# A helical minibinder against Rhizobium RepC

The target is RepC, a replication initiation protein from Rhizobium; the sequence used may be just one domain of it.

Target sequence: MPDDDIVNVSLPLLRSALVHLSQMVPEVFDHWAVFRSSGGLLCRLCYVNPQVYQEAVEVLGQDLAIVALALTAERNADGSVLNPGGYLRELINRRRQGTLRLSRSLFGMASSIRKVH

Starting binder, a 72-residue minibinder with three helices: EEEEEDEFDLAEYFEEKREGLNEDTKEEFKREVRIMKRAFDLRIKRLGDPKRLTKRQREQYEAFQEAEEFLQ

In silico complex, binder last:
């Protein structure tokens, strides 16, 4: 079960942290209902086998799974992840071990995006 | 029986979508191809070398070209 990891994840945070997805498909972050239904599209955008995402939904629950998938797609798009299917499986494994910290990752990404002037 | 790891095959996906098209689904397929091509192009521009695509990237590029020609 997600503990407090998702409670602070908002659509504005997701837009701020996931800048490449926001450029490619901004409408995904318009409403949580749209975001929750975007798993198929996001899998295709980062070439993740939908069966891996289905496992994510089973282990993480729908809301944490779609956030994990969006993070995977973003990191694939920005080049930090070359094997997105493997990355998503690692997030699933971290959840099984109780070490998954998605909100912390998202806040870190949002902070690092702020323009330096 | 063990299952091998499946990777997403873009060309097979587009072929299946083309085979299932009708007037109601053609615009959605066109939109999807546009979105995925934009994501592919941004990835190559940011991370890759458009003059030196990997084998996987070349296969994906060809799948996009085929889908775009079909949708002309």

The site on the target takes in helical residues, including His20, Met24, Leu41, Arg44, Leu45 and Asn76 to Asp78, and loop residues, including Val25, Tyr47 and Asn49. All structures here are computed, and each effect on binding is a prediction based on the modelled interface, with nothing measured. Every trial is compared with the working design, the best binder up to that point.

## The contact face, loops and periphery

Q: With Leu10Ala in helix 1 and Arg43Glu in helix 2, is the binder predicted to become less sticky toward the target?

A: No, about equally sticky, so neither is kept. Alanine loses Leu10's packing on target Tyr47, and glutamate gives up Arg43's hydrogen bond to target Asn76. Binder Leu47 also leaves target Asp78 and Gly79. New contacts may compensate, including a salt bridge from binder Arg38 to target Glu27 and packing of binder Met36 on target Leu41.

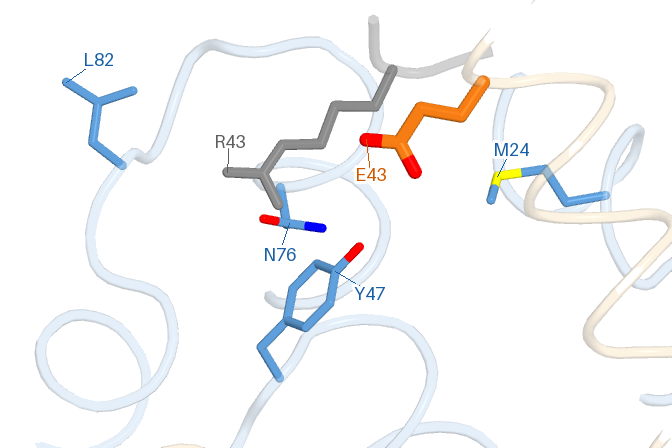
Arg43Glu with the old side chain in gray, the new in orange, and target Met24, Tyr47, Asn76 and Leu82 in blue. The close-ups each come from a single predicted structure, whose polar contacts are dashed; a bond that most other predictions lack is treated as absent in the text.

Q: Does Lys55Pro, in helix 3, affect predicted binding?

A: It doesn't appear to, and Lys55 stays. Neither residue keeps up contact with the target. Proline can disrupt a helix, but it is probably tolerated here because it falls near the helix's start.

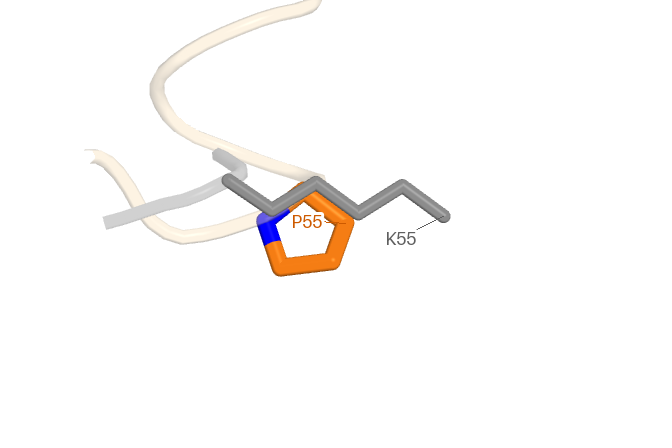
Lys55Pro, with no target residue near enough to show.

Q: After the loop substitutions Leu21Val and Leu53Met, is the binder expected to attach better?

A: No, about as before, and both are dropped. These hydrophobic swaps lie off the interface. Binder Leu47 again loses its packing on target Asp78 and Gly79, which suggests that this contact contributes little.

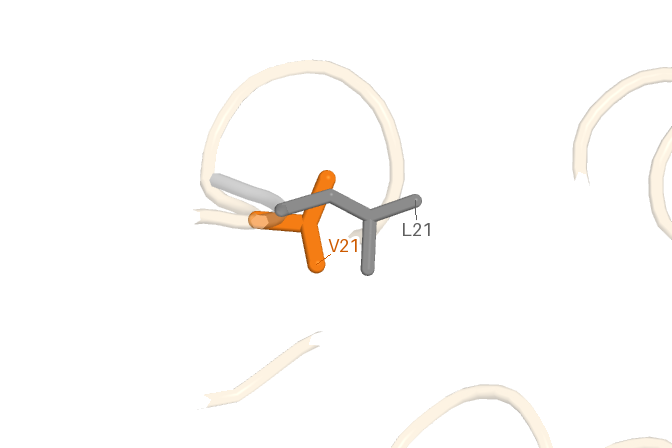
Leu21Val, with no target residue within drawing range.

Q: Does Glu3Val, in the N-terminal loop, make the modelled binder less sticky?

A: No, it is about equally sticky, so Glu3 remains. Neither the acid nor the hydrophobic valine settles against the target.

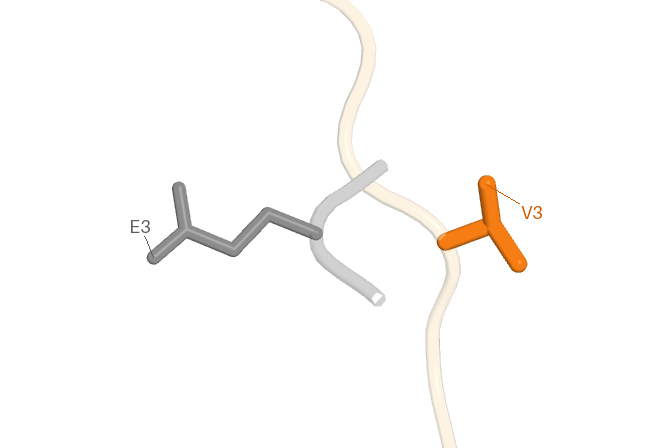
Glu3Val, with the old binder overlaid on the new pose and no target residue close by.

Q: Does Asp6Arg, in the same loop, affect computed binding?

A: Apparently not, and it is set aside. Binder Asp6 only grazes target Asn49, while Arg6 hydrogen-bonds to it through the backbone. That bond makes no direct use of the reversed charge and brings no evident gain.

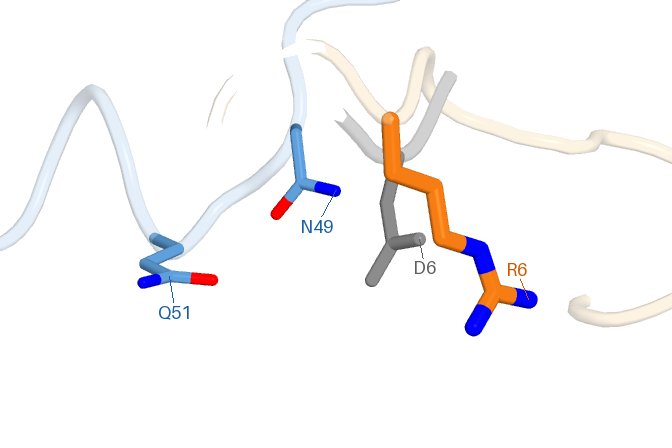
Asp6Arg beside target Asn49 and Gln51.

## Around target Arg44, Tyr47 and Met24

Q: After Glu32Arg in helix 2 and Gln60Glu in helix 3, is the binder predicted to attach better?

A: No, less well, so both are discarded. In the working design, Glu32 packs against target Arg44 and forms a salt bridge with it, while Gln60 rests on target Tyr47. The variant cannot be placed reliably on the target. Facing arginine with arginine is a plausible cause, but this trial cannot separate the substitutions.

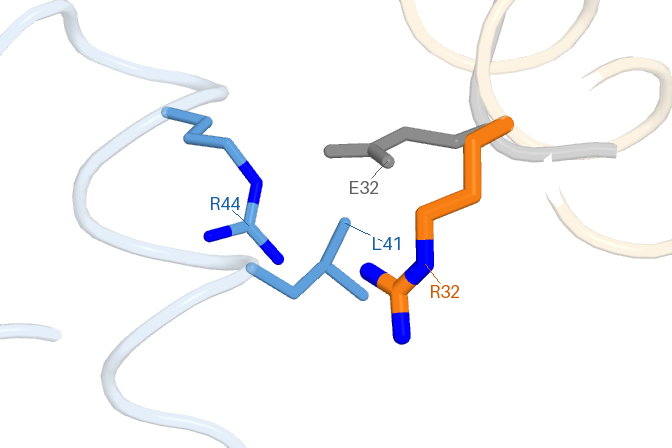
Glu32Arg near target Leu41 and Arg44, with the variant overlaid on the earlier design's pose.

Q: With Ile35Ser in helix 2 and Arg56Trp in helix 3, is the binder expected to be less sticky?

A: Yes, less sticky, and neither is kept. Binder Ile35 packs on target Val25, a hydrophobic contact that small, polar serine would struggle to replace. Arg56 only brushes target Tyr47, and tryptophan adds bulk there. The variant's position is uncertain, and either substitution could be responsible.

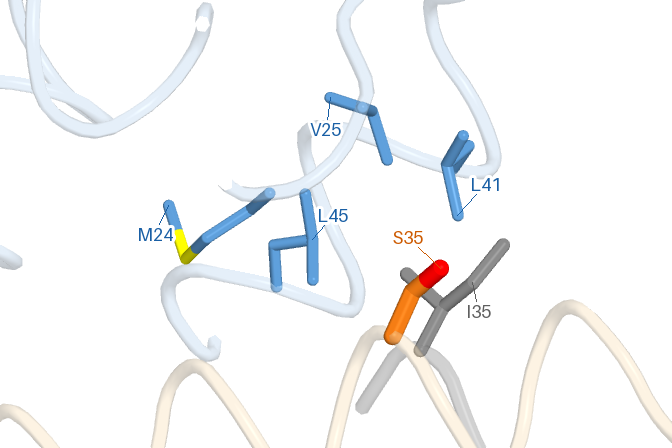
Ile35Ser among target Met24, Val25, Leu41 and Leu45.

Q: Does pairing Glu7Tyr, in the N-terminal loop, with Glu32Arg affect predicted binding?

A: It seems to: binding weakens, and the pair is dropped. No dependable binding mode emerges. Binder Glu7 has no lasting target contact to lose, so suspicion falls on removing Glu32's salt bridge to target Arg44.

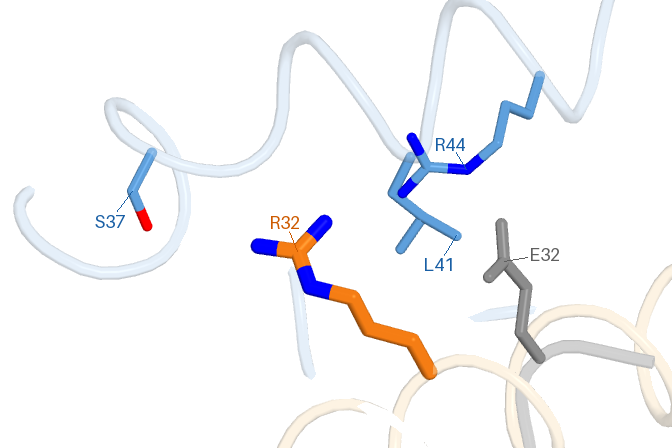
Glu32Arg near target Ser37, Leu41 and Arg44.

Q: After Glu32Arg alone, does the modelled binder attach better?

A: No, less well, so Glu32 stays. Again the binder has no reliable placement. This substitution is enough by itself to do harm, probably because repulsion from target Arg44 replaces attraction. The effects of its earlier partners remain unknown.

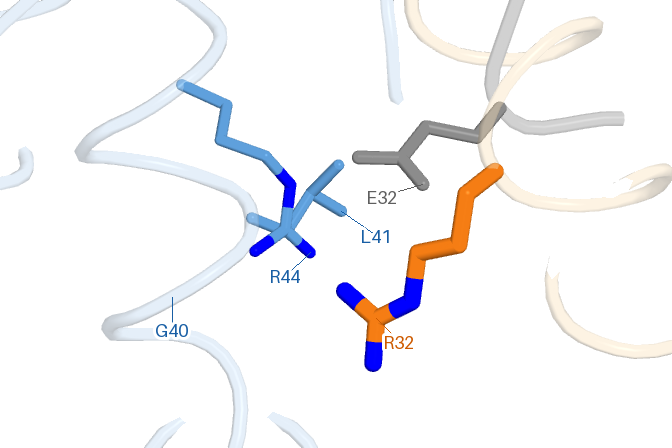
Glu32Arg alongside target Gly40, Leu41 and Arg44.

Q: With Gln60Arg in helix 3, is the binder predicted to become less sticky?

A: No, it becomes stickier, and Arg60 enters the working design. Both glutamine and arginine pack on target Tyr47, so the contacts alone do not explain the gain. Arginine's flat, positive tip may interact more favorably with the aromatic ring.

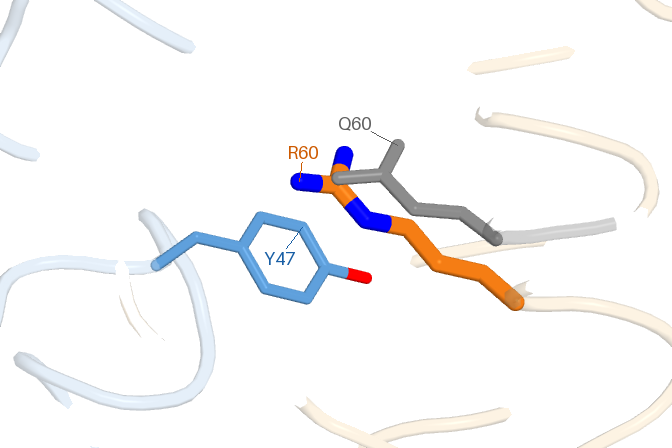
Gln60Arg beside target Tyr47.

Q: Does Ala39Ser, in helix 2, affect computed binding?

A: It doesn't appear to, so the working design keeps Ala39. Both small side chains pack on target Met24. The added hydroxyl seems to fit, but finds no steady hydrogen-bond partner on the target.

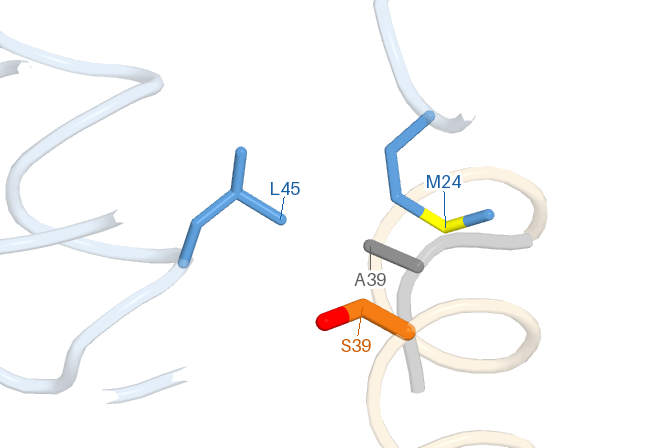
Ala39Ser next to target Met24 and Leu45.

Q: After Glu32Tyr and Arg60Trp, is the binder expected to attach better?

A: No, far less well, and both are discarded. Large aromatics replace the salt-bridge partner of target Arg44 and the arginine lying against target Tyr47. Crowding or lost charge interactions could be at work, but the variant's placement is too uncertain to tell, and neither substitution is tested alone.

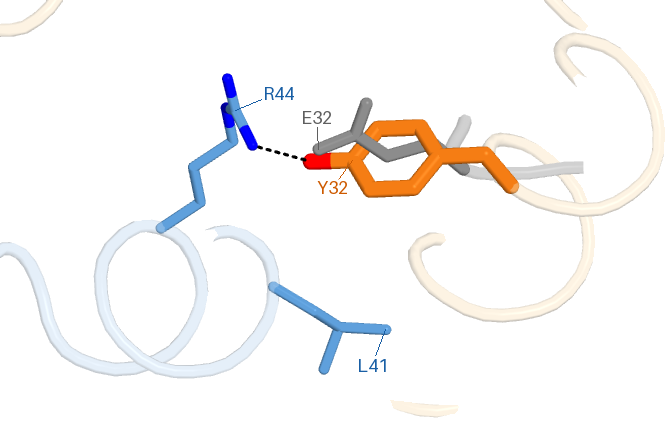
Glu32Tyr near target Leu41 and Arg44.

Q: With Glu32Gln, is the modelled binder less sticky?

A: No, about equally sticky, and Glu32 is retained. Glutamine trades the salt bridge and packing for a hydrogen bond to the same target Arg44. A negative charge therefore seems dispensable if a similarly sized side chain can accept a hydrogen bond.

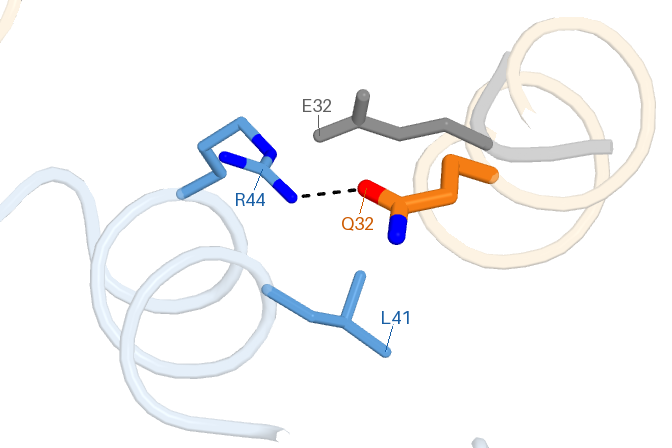
Glu32Gln with target Leu41 and Arg44.

Q: Do Glu7Ala and Arg60Tyr together affect predicted binding?

A: They seem to: binding weakens, and neither is kept. Tyr60 still packs on target Tyr47 and adds a hydrogen bond to the backbone of target Arg44, while Ala7 loses Glu7's faint touch on target Tyr47 and Asn49. Binder Phe8, Arg43 and Arg56 gain packing, but binder Ile35 leaves target Val25. Losing that contact or Arg60's charge may outweigh the additions, though neither substitution can be singled out.

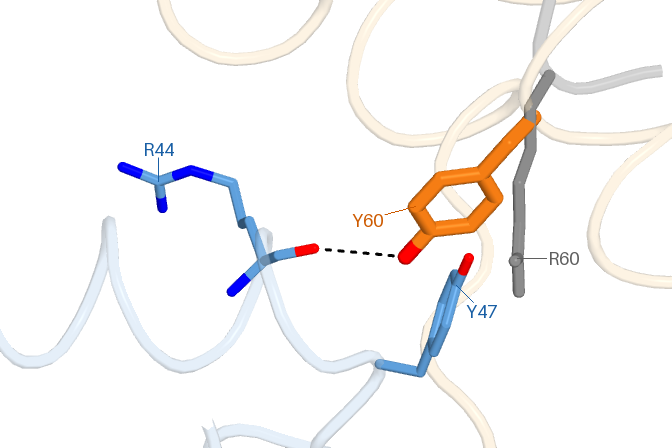
Arg60Tyr beside target Arg44 and Tyr47.

## The edges near target Asn49, His20 and Asp78

Q: After Asp6Glu in the N-terminal loop and Arg46Gln in helix 2, is the binder predicted to attach better?

A: No, about as before, so both are set aside. In the current working design, Asp6 has a backbone hydrogen bond with target Asn49, packs on target Gly85 and Arg89, and forms a salt bridge with the latter; Glu6 merely skims Asn49. Arg46 packs on target His20, whereas Gln46 only grazes it and target Ala77 and Asp78. Either these contacts matter little or the two effects offset each other.

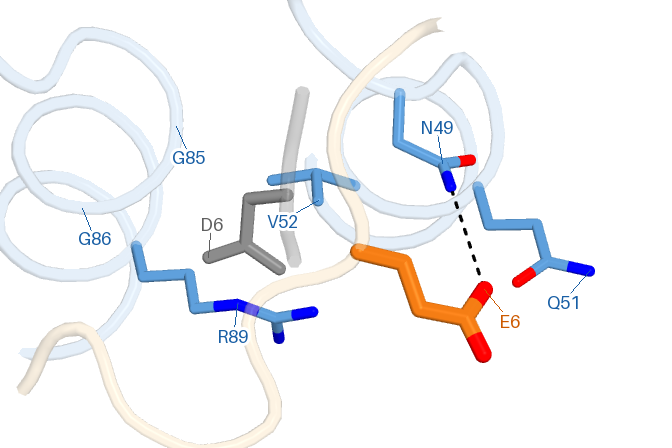
Asp6Glu near target Asn49, Gly85 and Arg89.

Q: With Arg46Ala, is the binder expected to become less sticky?

A: No, it becomes much stickier, and Ala46 joins the working design. Position 46 now packs on target Asp78 instead of His20. Binder Leu42 takes over at His20, binder Ile35 gains packing on target Leu45, and binder Arg43 hydrogen-bonds to the backbone of target Val81. A very short side chain probably lets helix 2 seat more closely, which the longer glutamine may not allow.

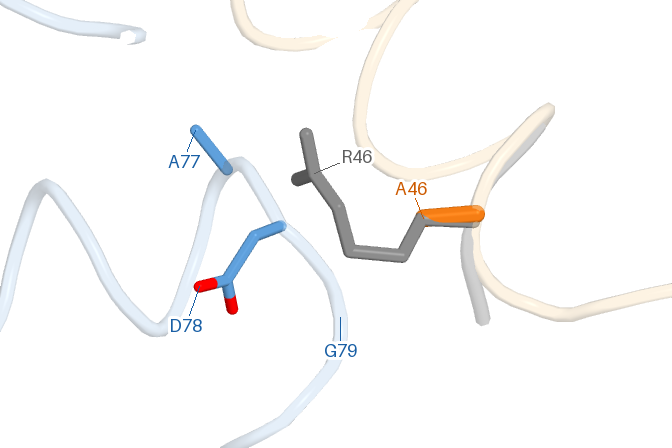
Arg46Ala by target Ala77, Asp78 and Gly79, with the old binder overlaid on the new pose.

## The surface from target Leu41 to Tyr47

Q: Do Glu32Lys and Phe64Trp, the latter in helix 3, affect computed binding?

A: They seem to: binding weakens sharply, and both are dropped. Binder Glu32 packs on target Leu41 and Arg44 and holds its salt bridge, while Phe64 has only a glancing contact with target Tyr47. The variant finds no convincing placement. Lysine probably repels Arg44, as arginine appears to, although the bulkier tryptophan may contribute.

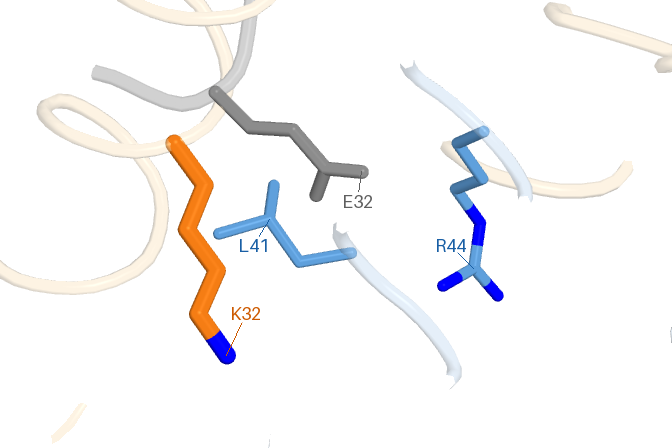
Glu32Lys near target Leu41 and Arg44.

Q: After Leu10Lys in helix 1, does the modelled binder attach better?

A: No, far less well, so Leu10 stays. Leucine packs on target Tyr47, and with lysine the binding mode becomes uncertain. Alanine is tolerated here in an earlier design, alongside Arg43Glu, so the cost may come more from putting a charge in a hydrophobic spot than from losing leucine.

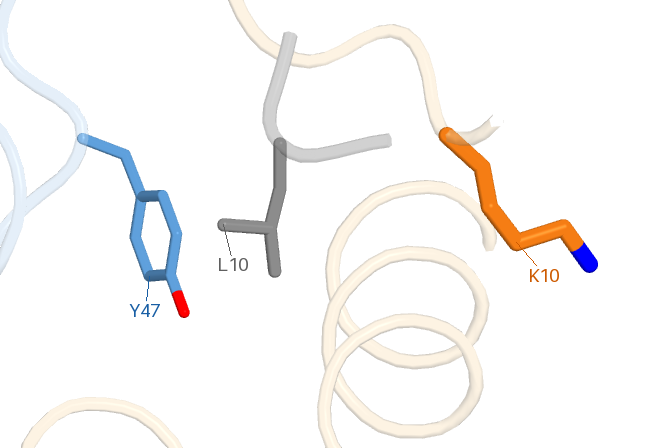
Leu10Lys near target Tyr47, with the variant overlaid on the earlier design's pose.

Q: With Met36Leu and Ala39Ser, both in helix 2, is the binder predicted to become less sticky?

A: No, it becomes stickier, and both are carried forward. Leu36 packs on target Arg44 and Leu45, as methionine does. Ser39 keeps the contact with target Met24 and adds a hydrogen bond to the backbone of target Leu45. Binder Glu32 loses its packing on Arg44, and Ile35 its packing on Leu45. Serine alone makes no difference in an earlier design, so the gain could come from leucine, the pair, or serine in a reseated helix.

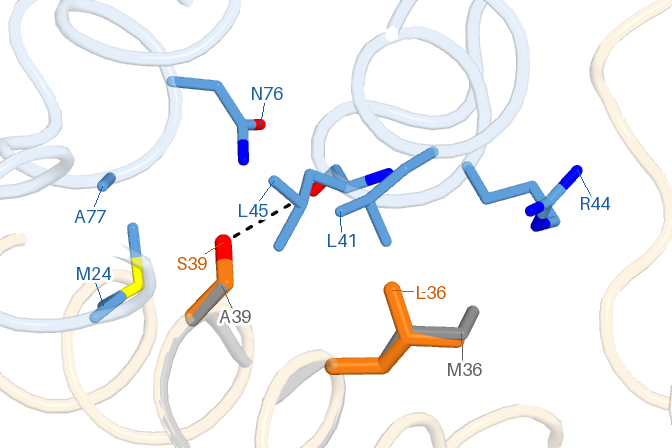
Met36Leu and Ala39Ser among target Met24, Leu41, Arg44, Leu45, Asn76 and Ala77.

## The whole interface

The best design carries Met36Leu, Ala39Ser, Arg46Ala and Gln60Arg. It is predicted to bind far better than the starting design, with a confidently modelled interface.

Final sequence: EEEEEDEFDLAEYFEEKREGLNEDTKEEFKREVRILKRSFDLRIKALGDPKRLTKRQRERYEAFQEAEEFLQ

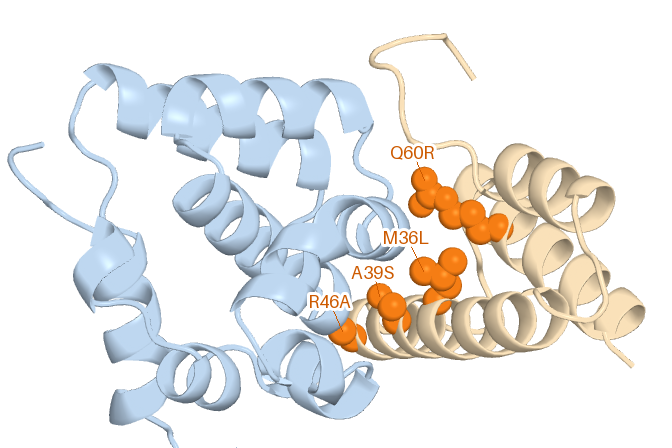
The final complex, with the target in pale blue, the binder in pale orange, and side chains that differ from the start as orange spheres.

The predictions favor a binder that surrounds target Arg44 and Tyr47. Position 32 suits glutamate, or glutamine, to engage Arg44. Hydrophobic Leu10 and positive Arg60 suit Tyr47. Binder Phe8 packs on both target residues and Tyr13 hydrogen-bonds to Arg44, though neither is varied.

Along helix 2, the models favor hydrophobic side chains at 35, 36 and 42, against target Val25, Leu45, Met24 and His20, with a small residue at 39 and alanine at 46. Binder Arg43 hydrogen-bonds to target Asn76 and nearby backbone, although an earlier design tolerates its replacement.

The clearest things to avoid are a positive charge at 32, lysine at 10 and a long side chain at 46. Aromatics at 32 or 60 and serine at 35 are also suspect, but appear only in paired substitutions. The changes tried at 3, 6, 21, 53 and 55 offer no predicted benefit.